The target is a protein tyrosine/serine phosphatase from Bacillota.

Target sequence: MGKIYLEGADNTRDLGGLKTTEGAVIKDKQLIRSNRLSRITQKDKILLETEYHLQKILDLRTPMEVEQEPDLEVAGAVYENIPFFMESMVGVSREQETRKQMLHMEEFPEMSDIYKMMIKEEFCRKQISQAVREIMNTKNGAVLWHCTEGKDRCGLLSATILFLLDVSEDDVMEDYLKTNKAAITRVEKLKKKLHLAGLHREKIEKIEGYFVAKEEFLNAALKTMKEEYGSINQFMIKGLNISMQQKEDFKQKVLE

Starting nanobody, numbered sequentially along the chain: QVKLEESGGGLVQAGGSLRLSCAASGSLSYFISAGWFRQAPGKEREFVADILFIGGFAYYADSVKGRFTIYRDNYKNTVYLQMNSLKPEDTAVYYCNAQDSDTGDSYWGQGTQVTVSS

Here is the predicted structure of the unmutated complex.
Amino acid sequence: MGKIYLEGADNTRDLGGLKTTEGAVIKDKQLIRSNRLSRITQKDKILLETEYHLQKILDLRTPMEVEQEPDLEVAGAVYENIPFFMESMVGVSREQETRKQMLHMEEFPEMSDIYKMMIKEEFCRKQISQAVREIMNTKNGAVLWHCTEGKDRCGLLSATILFLLDVSEDDVMEDYLKTNKAAITRVEKLKKKLHLAGLHREKIEKIEGYFVAKEEFLNAALKTMKEEYGSINQFMIKGLNISMQQKEDFKQKVLE
Amino acid sequence: QVKLEESGGGLVQAGGSLRLSCAASGSLSYFISAGWFRQAPGKEREFVADILFIGGFAYYADSVKGRFTIYRDNYKNTVYLQMNSLKPEDTAVYYCNAQDSDTGDSYWGQGTQVTVSS
Repeated sequence: MGKIYLEGADNTRDLGGLKTTEGAVIKDKQLIRSNRLSRITQKDKILLETEYHLQKILDLRTPMEVEQEPDLEVAGAVYENIPFFMESMVGVSREQETRKQMLHMEEFPEMSDIYKMMIKEEFCRKQISQAVREIMNTKNGAVLWHCTEGKDRCGLLSATILFLLDVSEDDVMEDYLKTNKAAITRVEKLKKKLHLAGLHREKIEKIEGYFVAKEEFLNAALKTMKEEYGSINQFMIKGLNISMQQKEDFKQKVLE
Repeated sequence: QVKLEESGGGLVQAGGSLRLSCAASGSLSYFISAGWFRQAPGKEREFVADILFIGGFAYYADSVKGRFTIYRDNYKNTVYLQMNSLKPEDTAVYYCNAQDSDTGDSYWGQGTQVTVSS
């Protein structure tokens, strides 16, 4: 329940202890979200192996992100890369990064638009569905999922899992925003540099959105689910192809 | 523990070009950004250019826009500053600066001298 203190990852936490709308509680040491595992120490690996019985690691990062900073191994855990989007879908590729950096886009994509994209695009929904299935099917220990910072892709997957377990929207949002506790000092240092460069407030705020979680970002995904499918529940059934039986089996496994 | 080493400075005539290099002793993925500041004698250190590694967004001080270009090479763990149309006012010690991806703390190089003669 709550923050997991790792030496080499600063945004790792257990979703155990969160309550459903019917009063059930998520079991400890089953469902873990995190930032990347590229810097975990031997002590961290032992903790995840022995205290959490970590069975599976789902890496939601793009192939380029994985290549640049590979995860370290945890004994007994099966690693799987399930990228929620490819670099080309957000305007970044190895070729663009290497050859065309001088011709960079004047503006970043809005973070809210990236959240909308992850719901609207069939590729993204397929990847989310696969990650959810891997989580639902993990037995005999914990499953951990992560992206680079543990904020956006990881946060959306975490929200989806919590909704599948019937956690309220308010509690899901509260969990989503917990990521910000670790980021504030780093982001303020970056903002000072952007101010020194003379960037306008609007652009600074847009860049900030790449480093902090904001309620509007998750709400962009939730609104898109409701608009495209009628409800969050219908998004999970029709958009992610999760049956009511699979949902009930998952609840029986992880709720107490 | 990561070191930044600048190179490529020197003496050049006005209108000329130089390319500065900032080589990191480790992967650029340890940083959220890397860039350049400069300090002329008797003046405060000032921002020149920076590139955010997420998205590859480059940004510049107004005084160098259109003349300087910052870019990176992830394979060489190096950030470059291409300086064109150099002016005597660009004379300064140029410092590489990188921000740690986890803490945001700055790492600084030792500096490289750029001198632009009229």

All structures here, and every gain or loss in binding, were computed rather than measured.

The first variant made two substitutions in the binder, Y30W and I51L. Y30 in CDR1 rested against the target's R39, while I51 in CDR2 had no lasting contact. When the pair was modeled, the complex was about as stable as before. W30 stayed on R39 and added a backbone hydrogen bond, and L51 reached the target's Q101, apparently to little effect. The starting design remained the baseline.

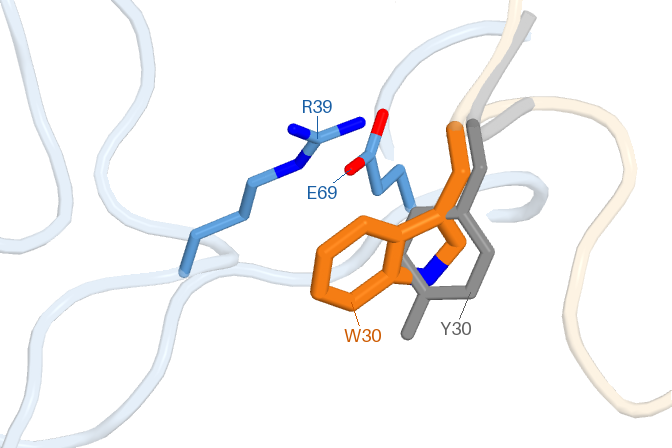
Y30W with the old side chain in gray, the new one in orange, and target residues R39 and E69 in blue. The close-ups each come from a single predicted structure, whose polar contacts are dashed; a bond that most other predictions lack is treated as absent in the text.

Next came F53P in CDR2 and G104A in CDR3. F53 had no regular partner, and G104 only grazed the target's R186 and K189. I'd call this variant a predicted loser for binding. A104 settled against both residues, but the binder's F47 and Q99 stopped packing against the target's K193. Adding a proline and removing a glycine both restrict the backbone, which may have strained the loops.

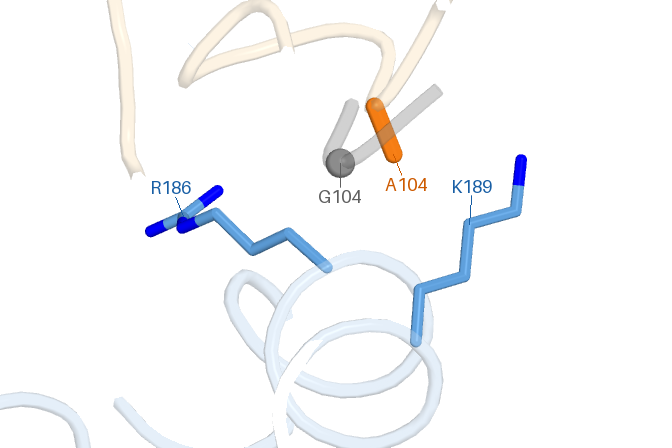
G104A beside target residues R186 and K189.

Q99I replaced a CDR3 glutamine that lay against the target's K193 and hydrogen-bonded to it. In this variant, the binder's predicted hold was stronger. I99 touched the target's K189, L190 and K193, and the binder's F37 and Y59 also closed in on K193. Lysine has a long hydrocarbon stem, so two lysines and a leucine probably made a good seat for a nonpolar side chain. Q99I entered the baseline.

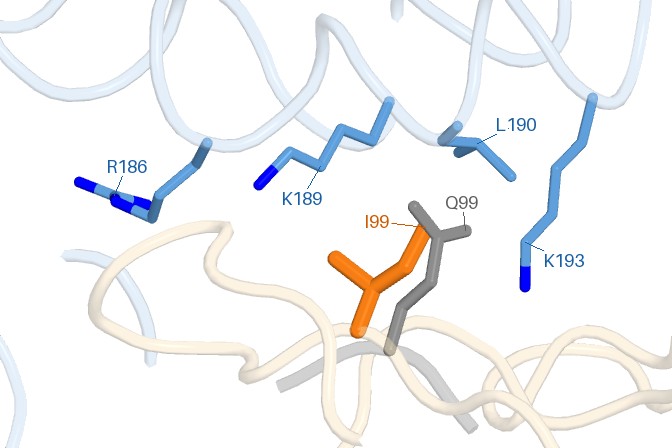
Q99I with target residues R186, K189, L190 and K193.

N97T and D100W changed two CDR3 residues: N97 hydrogen-bonded to the target's K193, and D100 formed a salt bridge with its R39. This variant was predicted to bind far worse. T97 hardly reached K193, W100 found no stable partner, and the binder's R72 lost its salt bridge to the target's E97. The missing polar contacts likely mattered, though either substitution could have been responsible.

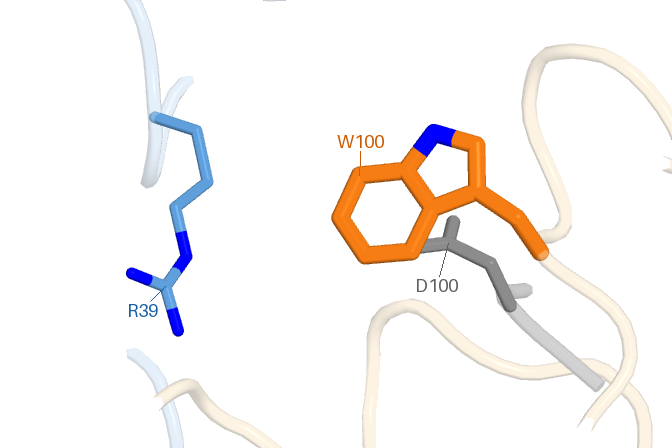
D100W and the target's R39.

In CDR2, L52F was paired with G55H. L52 sat against the target's L190 and I207, and G55 made a backbone hydrogen bond to its E97. The pair amounted to a large downgrade in computed binding. F52 added the target's F211 and H55 met Y210, but the binder shifted, and its Y30 and F47 lost contacts. The combined bulk may have been too much for the original fit.

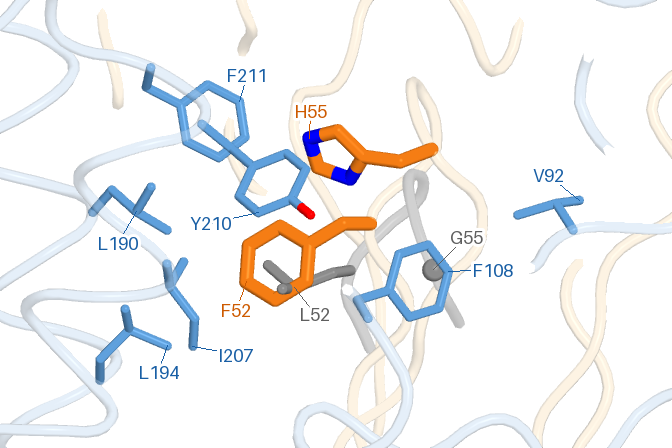
L52F and G55H among target residues including L190, I207, Y210 and F211.

L52I alone swapped that same leucine, next to the target's L190 and I207, for its isomer. The computed verdict on binding: steady. I52 kept both partners and added F211, suggesting that this hydrophobic patch accepted either shape. The baseline stayed as it was.

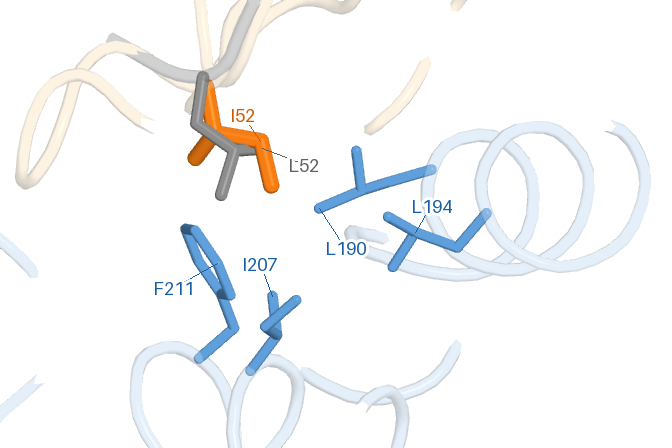
L52I with target residues L190, L194, I207 and F211.

D100Y and D105W replaced two CDR3 aspartates, the first bridged to the target's R39 and the second just brushing K189. When they were modeled, the complex was greatly destabilized. Neither ring made a lasting contact, and the binder's D102 lost its salt bridge to the target's R36. Removing two negative charges beside such a basic surface was the likely problem.

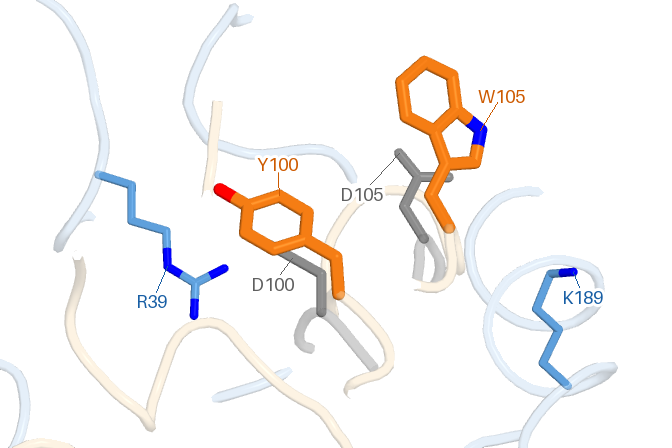
D100Y and D105W with the target's R39 and K189.

I54N in CDR2 came with D102K in CDR3. I54 leaned on the target's Y210 and F211, while D102 formed salt bridges with R36 and R39 and a backbone hydrogen bond with R186. Going by the prediction, I'd call this a loss for binding. N54 let go of the aromatic rings, and K102 made only a hydrogen bond to the backbone of the target's E7. Both the lost packing and the reversed charge could have contributed.

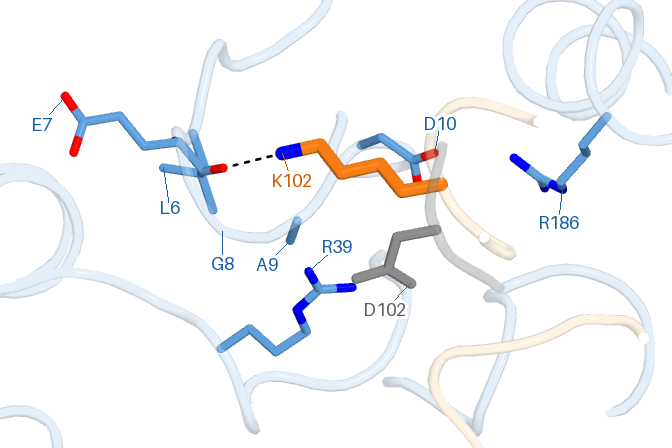
D102K with target residues including E7, D10, R39 and R186.

Y59T shortened a CDR2 tyrosine that lay across the target's K193, L194, A197 and L199. The binder's predicted hold was far weaker. The variant could not be placed reliably on the target, so its contacts were uncertain, but threonine was presumably too small to cover that largely nonpolar surface.

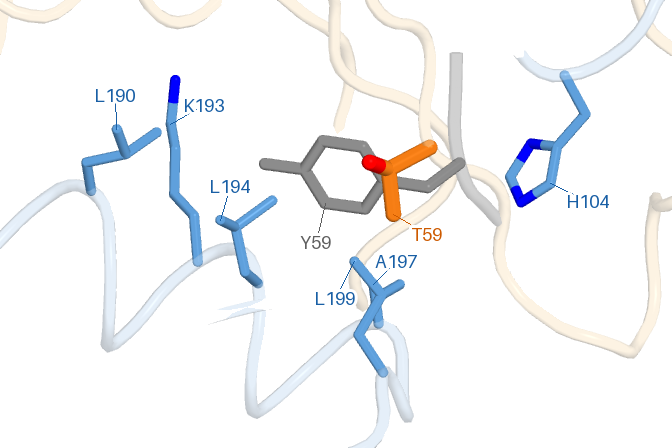
Y59T with target residues including K193, L194, A197 and L199.

L52I returned alongside G55N. In the baseline, L52 still touched the target's L190 and I207, and G55 had its backbone hydrogen bond to E97. This variant was expected to bind better. I52 again added the target's F211, and N55 tucked against F108 and Y210. Since L52I alone had been neutral, the asparagine probably made the difference by filling space beside those rings, perhaps with help from I52. Both joined Q99I in the baseline.

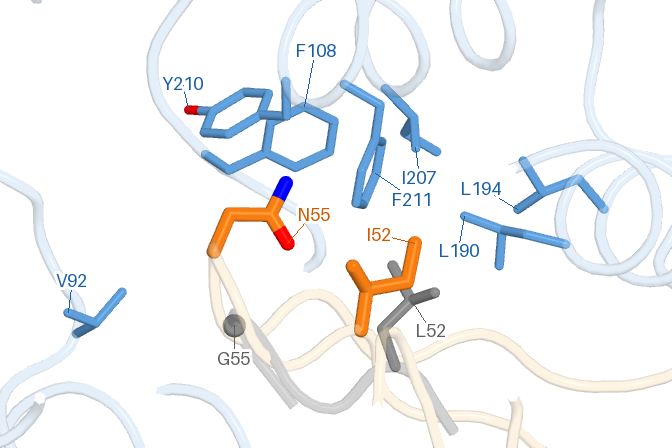
L52I and G55N among target residues including F108, L190, I207, Y210 and F211.

F57M removed a CDR2 ring that contacted the target's E106, F108, L199, K203 and I207. Think of it as a downgrade in predicted binding. M57 retained only F108 and I207, which suggested that a slim, flexible chain could not stand in for a broad aromatic face.

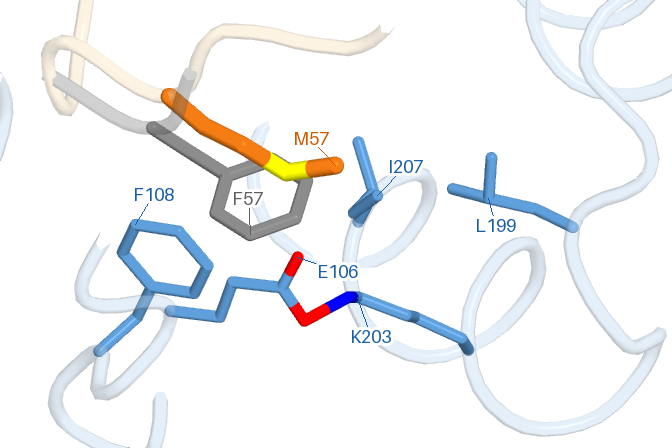
F57M with target residues E106, F108, L199, K203 and I207.

Y59S put serine in place of the tyrosine spanning the target's K193, L194, A197 and L199. The modeled binding verdict: much worse. S59 only skimmed the last three. As with threonine, a small hydroxyl-bearing side chain seemed unable to replace the ring.

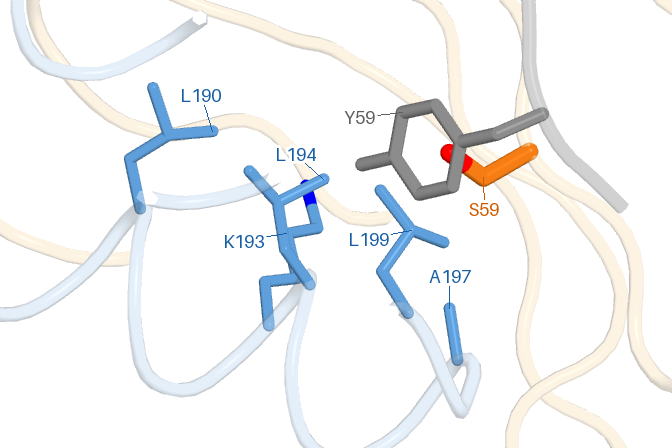
Y59S with target residues L190, K193, L194, A197 and L199.

S29T and I32S both fell in CDR1. S29 hydrogen-bonded to the target's E69, and I32 nestled against R186, L190 and F211. When these were modeled, the complex's stability was essentially unaffected. T29 kept the hydrogen bond and pressed against the target's Q68 and E69, while S32 held only F211. Gains and losses may have canceled, and neither substitution was kept.

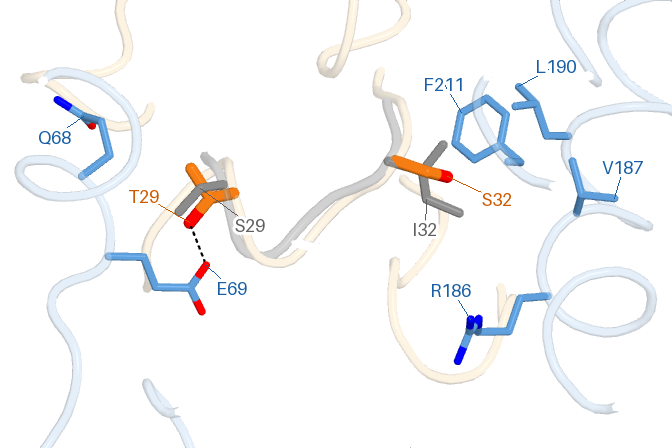
S29T and I32S with target residues including Q68, E69, R186, L190 and F211.

I32L and I54H altered two isoleucines that shared the target's F211, with I32 also touching R186 and L190, and I54 touching Y210. I'd count this variant a predicted setback for binding. L32 kept only F211, while H54 kept both partners. S32 had shed the same contacts without a net penalty, so the more polar histidine was a plausible cause, though it was not tested alone.

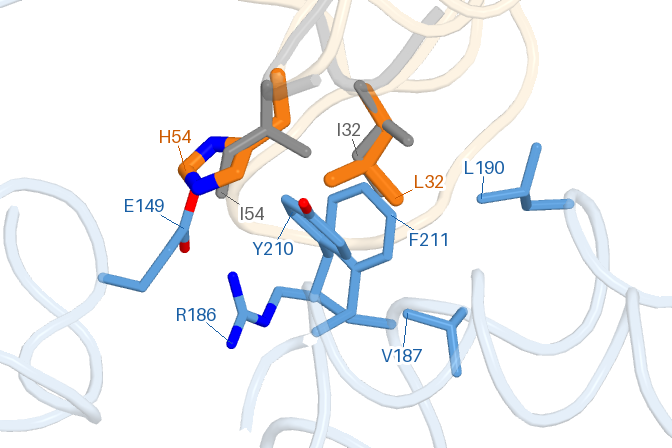
I32L and I54H with target residues including R186, L190, Y210 and F211.

S27Y and S29Y replaced CDR1 serines that hydrogen-bonded to the target's Q68 backbone and to E69, respectively. The binder's computed hold was about unchanged. Y27 had no consistent contact, but Y29 took over the bond to Q68 and lay against Q68 and E69. That looked like an even trade, and the baseline stood.

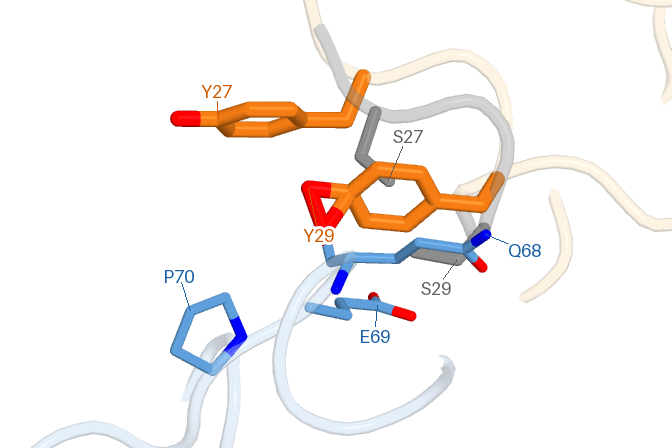
S27Y and S29Y with target residues Q68, E69 and P70.

F57Y in CDR2 was combined with S106Y in CDR3. F57 touched the target's E106, F108, L199, K203 and I207, while the binder's S106 scarcely reached K189. This variant was predicted to bind better. Y57 kept every partner except K203. Y106 lay along the target's K189 and K193 and hydrogen-bonded to the K189 backbone, and the binder's D105 regained a salt bridge to K189. Fuller coverage of the lysines could explain the gain, but neither substitution was isolated. Both were carried forward.

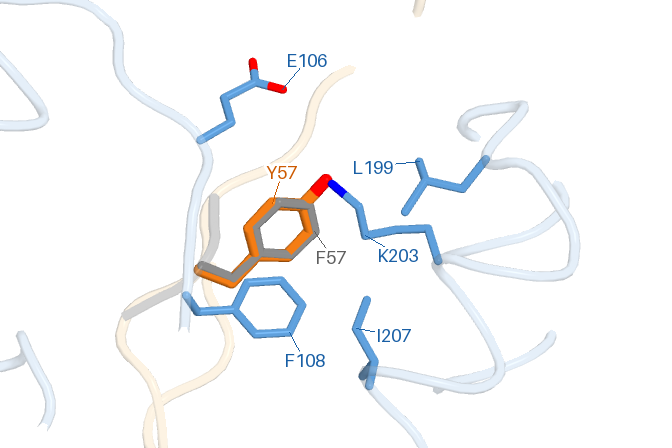
F57Y with target residues E106, F108, L199, K203 and I207.

N55F and N97E replaced two binder asparagines: N55 against the target's F108 and Y210, and N97 hydrogen-bonded to its K193. The result was a step down in modeled binding. F55 added the target's I207, and the new glutamate formed a salt bridge with K193, while contacts elsewhere were both gained and lost. The contacts did not explain the decline, and the variant was dropped.

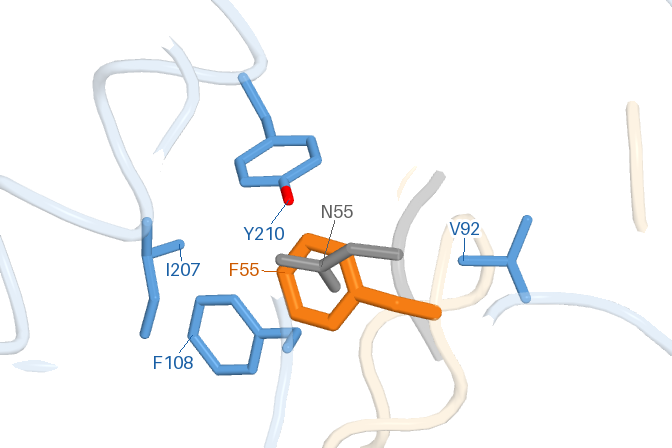
N55F with target residues V92, F108, I207 and Y210.

The best design overall carried L52I, G55N, F57Y, Q99I and S106Y. It had a confidently modeled interface and was predicted to bind far better than the starting nanobody.

Final sequence: QVKLEESGGGLVQAGGSLRLSCAASGSLSYFISAGWFRQAPGKEREFVADIIFINGYAYYADSVKGRFTIYRDNYKNTVYLQMNSLKPEDTAVYYCNAIDSDTGDYYWGQGTQVTVSS

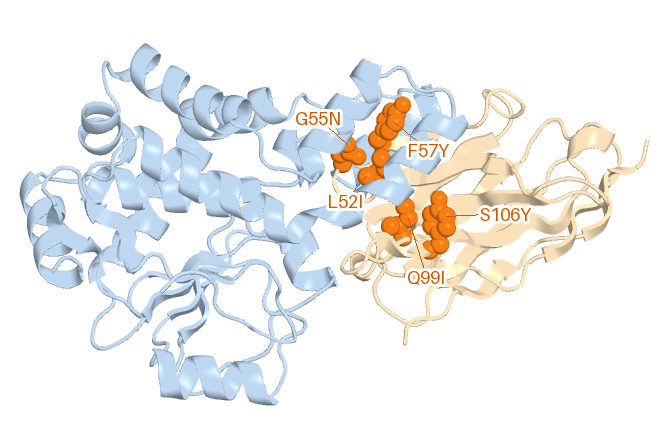
The final complex, with the target in pale blue, the binder in pale orange and the substituted side chains as orange spheres.

For this target, the predictions favored surrounding its K189 and K193. The binder's D50, N97 and D105 supplied polar partners, while I99, Y106 and the framework's F37 and F47 supplied nonpolar surface. Across the target's hydrophobic patch, including F108, L194, I207, Y210 and F211, they favored aliphatic side chains at binder positions 52 and 54, a modest one such as asparagine at 55, and aromatic rings at 57 and especially 59. Near the target's R36 and R39, they favored keeping the binder's D100 and D102, whereas CDR1 tolerated several changes.

The clearest thing to avoid was losing the ring at 57 or 59. Paired substitutions also argued, less directly, against replacing CDR3's aspartates with aromatic or positive residues, making position 54 polar, or putting rings at both 52 and 55.